# A nanobody against the strand and helix of an octanoyltransferase

An isoleucine near the N-terminus gives this site its character: it sits in a strand, flanked by lysines, and offers the binder its backbone for hydrogen bonding. The target is an octanoyltransferase from unclassified Pelagibacteraceae, possibly one domain of the protein, and the binder is a nanobody. Every structure and outcome here comes from computation, and no affinity has been measured.

Target sequence: MLKIKQLKGRINYVEALNKMNSKVLEVSKDIKNEEIWFLEHQSVFTAGSSTPKNFNQKKINNIPVVFINRGGKITFHGPGQVIIYPILNIRKRKLNIIEYINKIEEIIIKVFKNNKITLFAKKETNRGLWTRDEKNKKDKKIIFIGLRYSKGVIYHGISINLDLSLDDFRKINPCGLEADQISSLKELNITYNKKELINDLKMEFISQFHLNSN

Starting nanobody: QVQLQESGGGLVQAGGSLRLSCAASGHAFFALTMGWFRQAPGKEREFVGAISRDEEKTSYADSVKDRFTISRDNAKNTVYLEMNNLKPEDTAVYYCAADLVYDLLDANEDEWAYWGQGTQVTVSS

Structure prediction before any mutation:
Amino acid sequence: MLKIKQLKGRINYVEALNKMNSKVLEVSKDIKNEEIWFLEHQSVFTAGSSTPKNFNQKKINNIPVVFINRGGKITFHGPGQVIIYPILNIRKRKLNIIEYINKIEEIIIKVFKNNKITLFAKKETNRGLWTRDEKNKKDKKIIFIGLRYSKGVIYHGISINLDLSLDDFRKINPCGLEADQISSLKELNITYNKKELINDLKMEFISQFHLNSN
Amino acid sequence: QVQLQESGGGLVQAGGSLRLSCAASGHAFFALTMGWFRQAPGKEREFVGAISRDEEKTSYADSVKDRFTISRDNAKNTVYLEMNNLKPEDTAVYYCAADLVYDLLDANEDEWAYWGQGTQVTVSS
Repeated sequence: MLKIKQLKGRINYVEALNKMNSKVLEVSKDIKNEEIWFLEHQSVFTAGSSTPKNFNQKKINNIPVVFINRGGKITFHGPGQVIIYPILNIRKRKLNIIEYINKIEEIIIKVFKNNKITLFAKKETNRGLWTRDEKNKKDKKIIFIGLRYSKGVIYHGISINLDLSLDDFRKINPCGLEADQISSLKELNITYNKKELINDLKMEFISQFHLNSN
Repeated sequence: QVQLQESGGGLVQAGGSLRLSCAASGHAFFALTMGWFRQAPGKEREFVGAISRDEEKTSYADSVKDRFTISRDNAKNTVYLEMNNLKPEDTAVYYCAADLVYDLLDANEDEWAYWGQGTQVTVSS
């Protein structure tokens, strides 16, 4: 049965990536090894495969830049951003990548709605989960989805901007977005209980994925 | 959501035994790591023990090791704390706790998501 793991403290990105690559191999061989990780990272910029080739900075404001094969461009992770890494054998589950993304979005939208927070998905180039900033009449991206697929296994995952400081995030154009398109629940003055929200996410992930592991 | 209800507390003489039960509502019990904590008057809540959903991992505080046994009945959605050779210092409110993290067998109460209301255990000398 699918296991939930909570990684304690603020996790170094490269160390997590190395452990995740090892877990991907285990999950590719046996679906019983599937895990979902919940964590927060130490501050880091990650430059994905779509990052412009002339970008080669190794630090921004003393925060490291890590170049990785994740899809997409540069993004930011740090304290106050909850990270969810589902490491799931979608080949054995008979899911394609689009079906998987839709299922992830539905889980998150449902959990947030039950916590009085309205999110909506955007299509294609703006993919992710957004909310309406009624004061400024603008949509703001709160949840980023970035994935990799290898050996039948989906990994990397989801970042949720709860009370993340956006100062560093706005020094780059993350995922090709303008700096004013990104926000957090705290910046939007949206009331939430972090512990309850994360526990509700854990519960819904188990509920939605456990049927295939029985 | 998960709701937990303890029962079985009461007054017992030193050297006696008592069995606490914790019933979990809903169908999520199969996925829960279950634990017991206790709080003596004027003290912080402290870890007693925990058991994983598949019963393969257990942990106990040193102060209760070999006297207390945690077990679970997944068919009844219930976890038990069997307390033997009770001492006056075991007097406390006993709380059932639960979490979806599989290997959450540590003593830090802040890492446990769901809590019962508590049941009083009083050990007289």

Numbering runs sequentially along each chain, with no antibody scheme. The isoleucine is the target's I4, and its backbone pairs with that of Y102 in the nanobody's CDR3. Nearby, binder V101 rests on target Q6, D103 forms a salt bridge with K5, and D106 and E111 pair with K8.

The rest of the site is mostly helical. There, binder L100 lies against target K202 and M203, A28 meets M203, and F30 covers I206 and the loop residue H210. From CDR2, R53 reaches the target's N-terminus. Each round mutates the nanobody and is compared with the baseline, the best design so far.

## Round 1: Y102V

Y102V is predicted to weaken binding severely. The tyrosine lies against target K3 while its backbone bonds to I4, and with valine the nanobody cannot be placed reliably. Valine retains those backbone groups, so the ring's broad contact with the lysine's aliphatic stem may be what steadies the pairing.

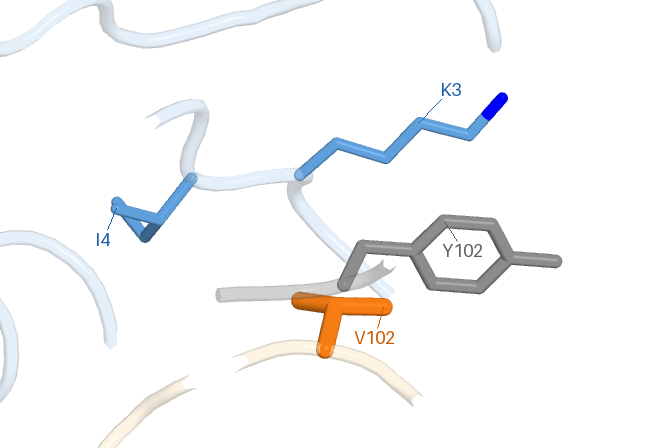
Y102V beside target K3 and I4, with the old side chain gray, the new one orange and target residues blue. These views use one predicted model apiece and draw its polar contacts as dashes; the text counts only contacts that most of the models share.

## Round 2: D99Y

D99Y scores far below the baseline. This CDR3 aspartate only grazes target N199, and the variant has no dependable binding mode. So slight a contact does not explain the loss, though a bulky ring at the base of CDR3 might distort the loop.

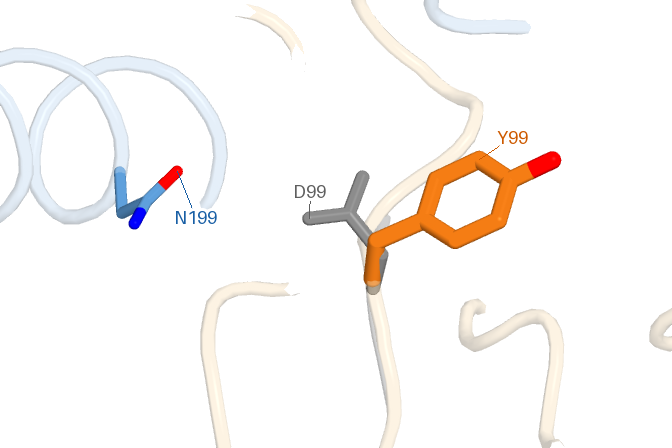
D99Y laid onto the earlier design's pose, near target N199.

## Round 3: A28L/L100Q

A28L/L100Q is a much poorer predicted binder. Both original residues contact target M203, L100 also meets K202, and the variant's position is uncertain. Leucine at 28 could crowd the helix, or glutamine at 100 could put a polar group on a greasy patch. The pair does not tell us which.

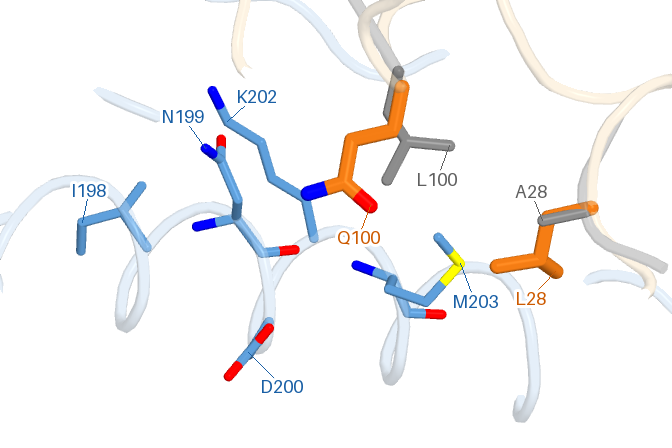
A28L/L100Q laid onto the earlier design's pose, with target residues including N199, K202 and M203.

## Round 4: V101W/Y114N

V101W/Y114N is predicted to be very harmful. V101 sits against target Q6, while Y114, at the end of CDR3, brushes N199 and M203. No convincing complex emerges. Tryptophan may be too large beside the strand, but losing the tyrosine could matter as well.

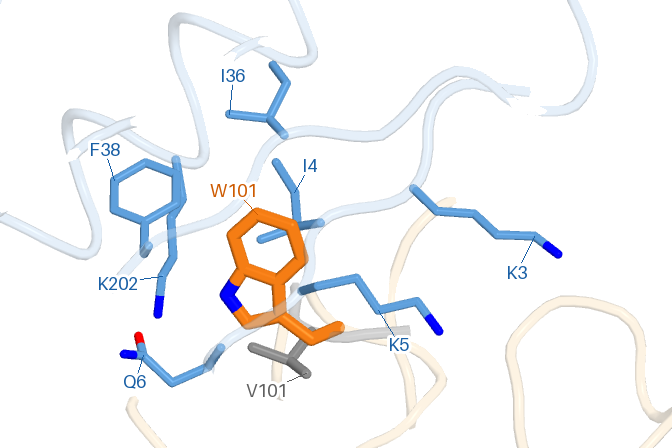
V101W laid onto the earlier design's pose, with target residues including I4, Q6, F38 and K202.

## Round 5: V101D/D110N

V101D/D110N is predicted to strengthen binding. D101 keeps the valine's contact with target Q6 and adds a hydrogen bond to its backbone. Where D110 hardly reached target K195, N110 bonds to it through the main chain, and binder Y114 settles against M203. A carboxylate seems well suited to this lysine-rich strand, though this round alone cannot divide the credit. Both mutations enter the baseline.

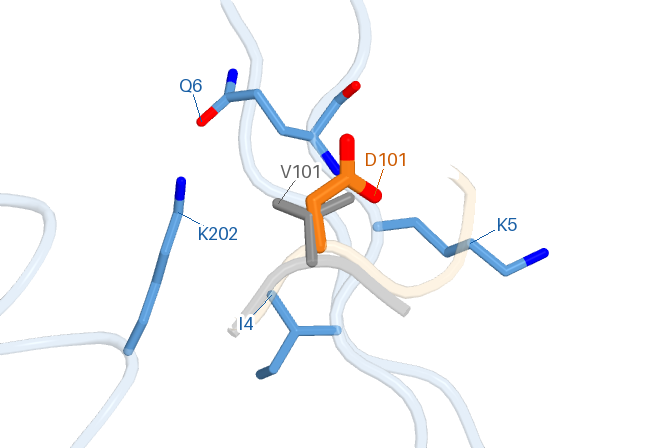
V101D with target I4, K5, Q6 and K202.

## Round 6: L100I/Y102T

L100I/Y102T is far inferior by the score. In the baseline, L100 contacts target K202 and M203, and Y102 spans K3 and K5. The variant finds no trustworthy placement. Threonine is small and β-branched like the valine of round 1, so it is the natural suspect, but isoleucine is not cleared.

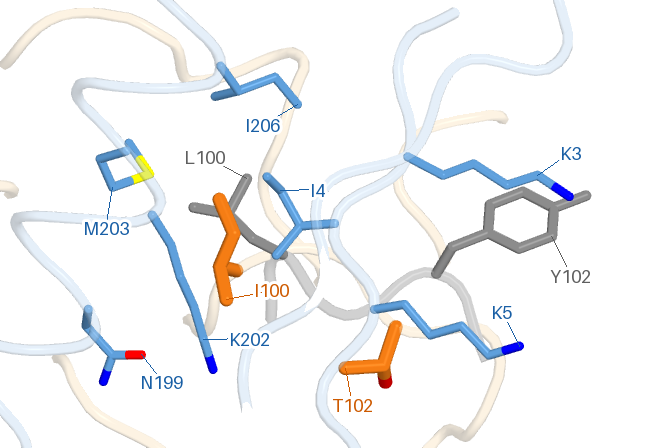
L100I/Y102T with target K3, I4, K5, N199, K202, M203 and I206.

## Round 7: R53G

R53G scores above the baseline. The arginine donated hydrogen bonds to the backbone of target M1 and L2 and leaned on M1 and K3, whereas glycine just skims M1. Binder D54 now contacts M1 and A31 contacts I206, while Y114 comes away from M203.

Why would giving up hydrogen bonds help? Plausibly, removing a long cation from beside K3 relieves repulsion and lets the neighboring aspartate approach. R53G is carried forward.

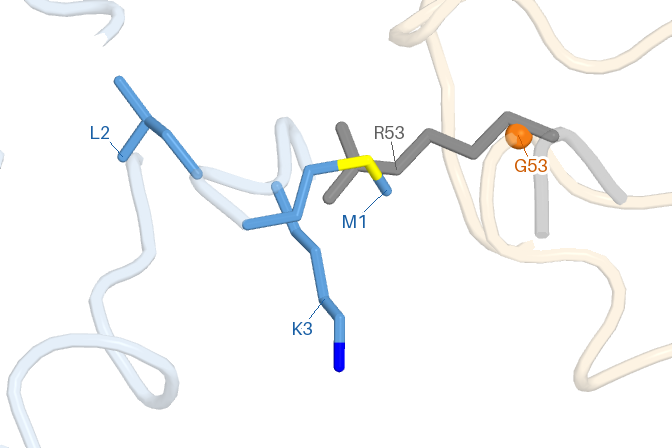
R53G with target M1, L2 and K3.

## Round 8: D54G/D101H

D54G/D101H is predicted to weaken binding drastically. In the new baseline, D54 forms a salt bridge with target K3, and D101 forms one with K8 besides its hydrogen bond to Q6. The mutations remove both charges, and the modelled complex becomes unreliable. Lost charge pairing is a reasonable explanation, although the share of each position is unknown.

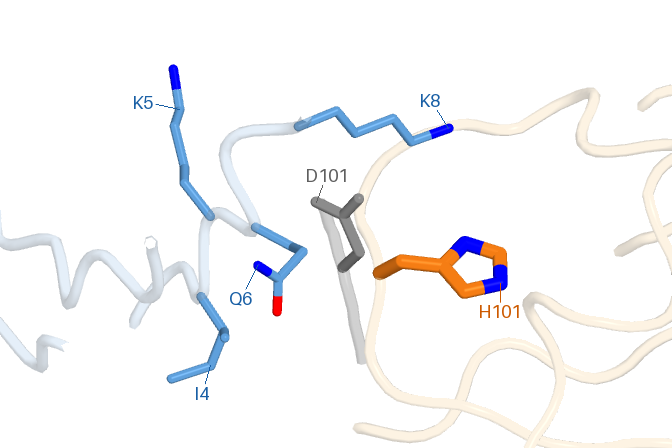
D101H with target I4, K5, Q6 and K8.

## Round 9: Y102W/N110W

Y102W/N110W is a poorer predicted binder. W102 preserves the tyrosine's contacts with target M1 and K3 and the backbone bond to I4, and extends to K5. W110 keeps the main-chain bond to K195. The contacts therefore do not account for the drop, and either tryptophan could be responsible. Still, an aromatic at 102 holds the pose, which valine did not.

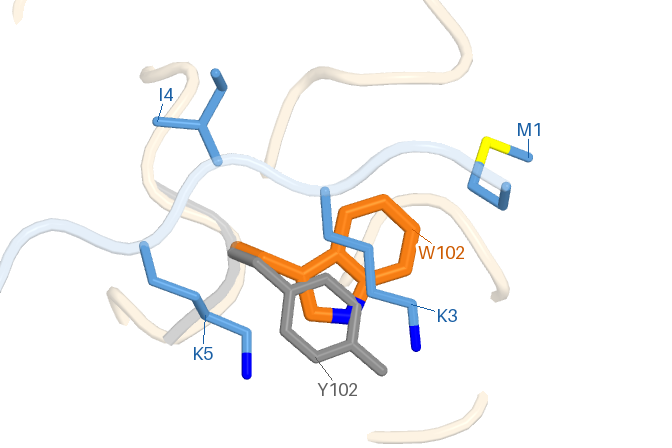
Y102W with target M1, K3, I4 and K5.

## Round 10: F30K

F30K is predicted to be harmless, though it brings no gain. The phenylalanine covered target I206 and H210, and the lysine leaves both, making only a glancing contact with M1. That hydrophobic contact apparently contributes less than its appearance suggests. The baseline keeps F30.

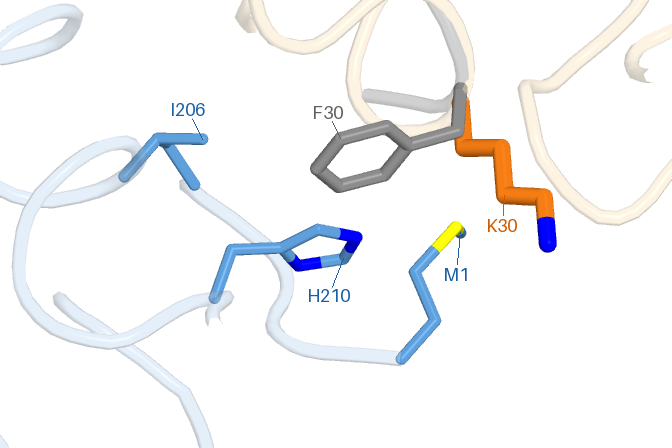
F30K with target M1, I206 and H210.

## Round 11: D99W

D99W falls far below the baseline by the score. The aspartate is still only at the fringe of target N199, yet tryptophan, like tyrosine, leaves the docking unresolved. Both results suggest that the loop needs a small or acidic residue here, without distinguishing size from charge.

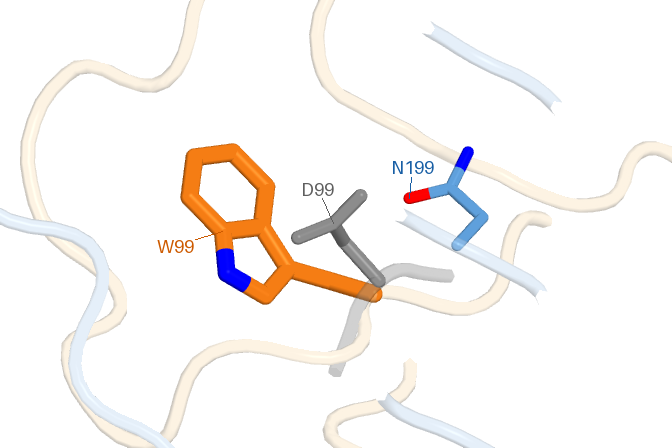
D99W near target N199.

## Round 12: N110D

N110D scores about level with the baseline. The bond to target K195 survives, as one made through the binder's main chain can, and binder E111 gains packing against K8. Since this undoes half of round 5 at no evident cost, V101D probably supplied that gain. N110 stays.

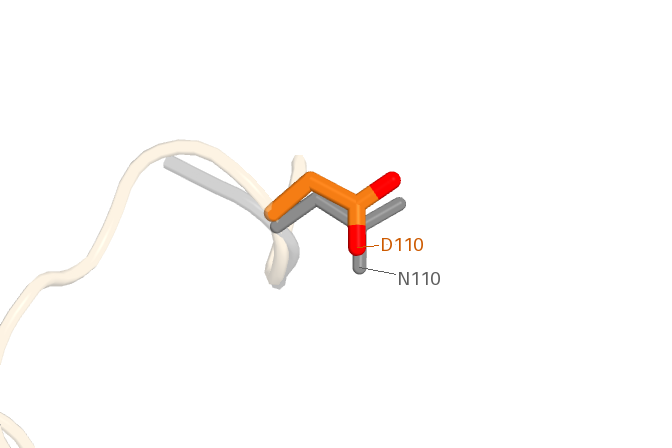
N110D, with no target residue close enough to be drawn.

## Round 13: Y102V

On this baseline, Y102V is again predicted to be very harmful. The tyrosine now lies across target M1 and K3 while pairing with I4, and valine gives no credible pose. The mutations adopted since round 1 evidently cannot stand in for the ring.

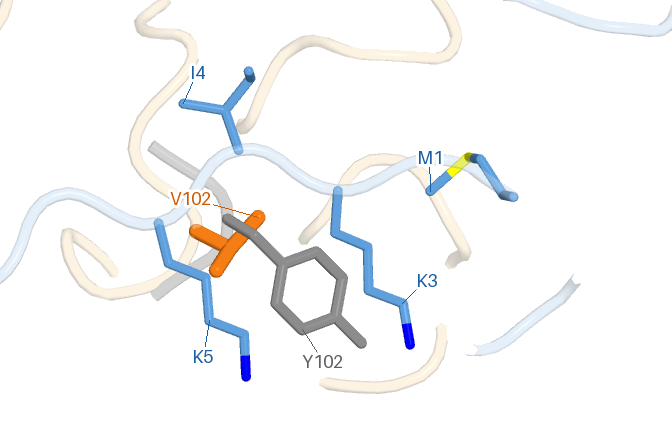
Y102V laid onto the earlier design's pose, with target M1, K3, I4 and K5.

## Round 14: L100Y/N110Q

L100Y/N110Q is inferior by the score. Y100 retains the leucine's contacts with target K202 and M203 and reaches I206, Q110 keeps the backbone bond to K195, and binder Y102 picks up K5. More contact is thus no guarantee of a better prediction. The ring may fit the helix less comfortably than leucine, but the glutamine's effect is not separated out.

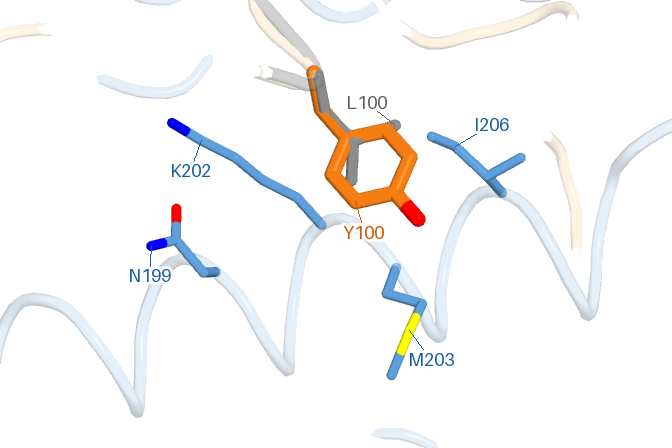
L100Y with target N199, K202, M203 and I206.

## Round 15: D54T

D54T is predicted to weaken binding sharply. Threonine still touches target M1 but loses the salt bridge to K3, and binder F30 slips off I206. Since F30K gave up I206 without penalty, the missing charge is the likelier cause. That also fits round 8, where glycine replaced this aspartate.

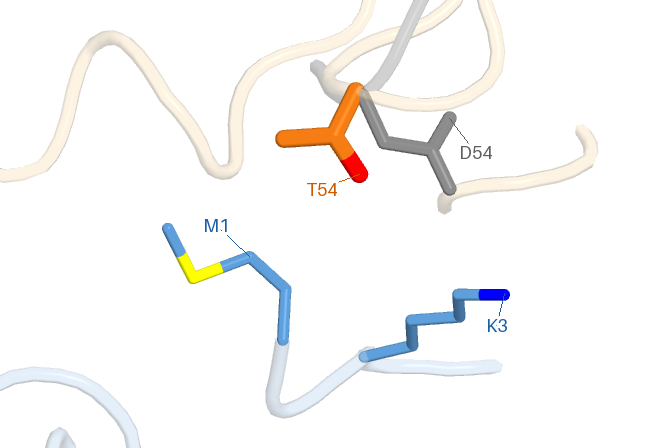
D54T with target M1 and K3.

## Round 16: F30S/Y102D

F30S/Y102D is a far poorer predicted binder. It removes the ring over target I206 and H210 and the ring over M1 and K3, and the nanobody's placement becomes doubtful. Despite the nearby lysines, a new carboxylate does not rescue the pair. Earlier rounds point toward position 102, though both changes are present here.

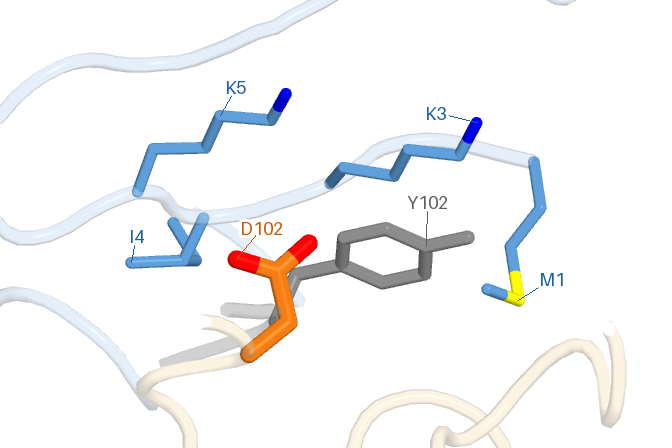
Y102D laid onto the earlier design's pose, with target M1, K3, I4 and K5.

## Round 17: F30S

F30S alone is predicted to leave binding essentially unchanged. Serine gives up the packing on target I206 and H210, keeping only faint contact with H210 and M1. This tolerance makes Y102D the likely cause of the loss in round 16. The baseline is unchanged.

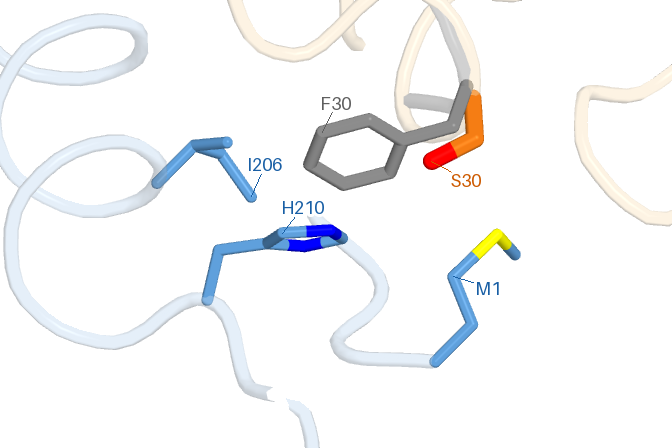
F30S with target M1, I206 and H210.

## Round 18: L104Y

L104Y scores well below the baseline, a large loss. Leucine and tyrosine both make only marginal contact with target K8, so the contacts offer no explanation. An effect on the shape of CDR3 is possible.

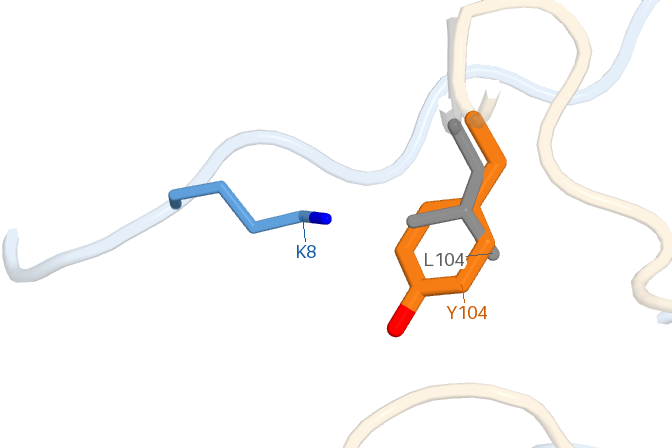
L104Y near target K8.

## The resulting design

The best design is that of round 7, carrying R53G/V101D/D110N. It is a much better predicted binder than the starting nanobody, though confidence in its interface is only moderate.

Final nanobody: QVQLQESGGGLVQAGGSLRLSCAASGHAFFALTMGWFRQAPGKEREFVGAISGDEEKTSYADSVKDRFTISRDNAKNTVYLEMNNLKPEDTAVYYCAADLDYDLLDANENEWAYWGQGTQVTVSS

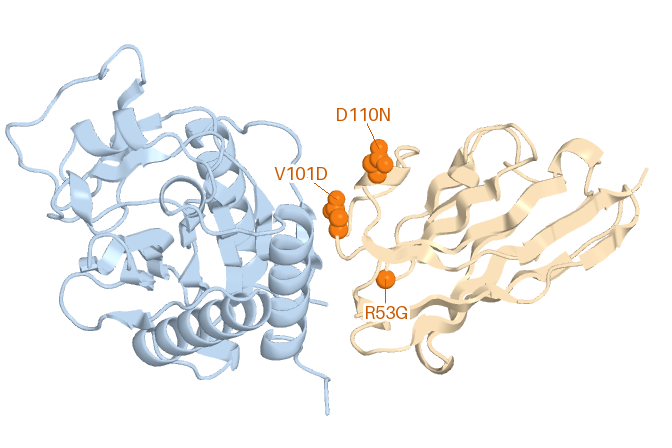
The whole final complex, with the target pale blue, the binder pale orange and the side chains that differ from the start as orange spheres.

## What this target wants

The predictions favor a binder that pairs its backbone with target I4 and surrounds that pairing with acids. Binder D54 meets K3, D103 meets K5, and D101 and E111 meet K8, with D101 also bonding to the backbone of Q6. The evidence is most direct for D54 and good for D101, while D103 and E111 were never varied. At 53, glycine is preferred to arginine.

At 102 the predictions favor tyrosine, lying over target M1 and K3. Every variant with a small residue there fares very badly. Leucine at 100 remains the best-supported partner for K202 and M203 on the helix, although its replacements were tried only in pairs. There is more freedom at 30, which accepts lysine or serine, and at 110, where aspartate and asparagine score alike.

The changes to avoid are shrinking 102, removing the charge at 54, and putting large aromatics at 99 or tyrosine at 104, however peripheral those last positions look.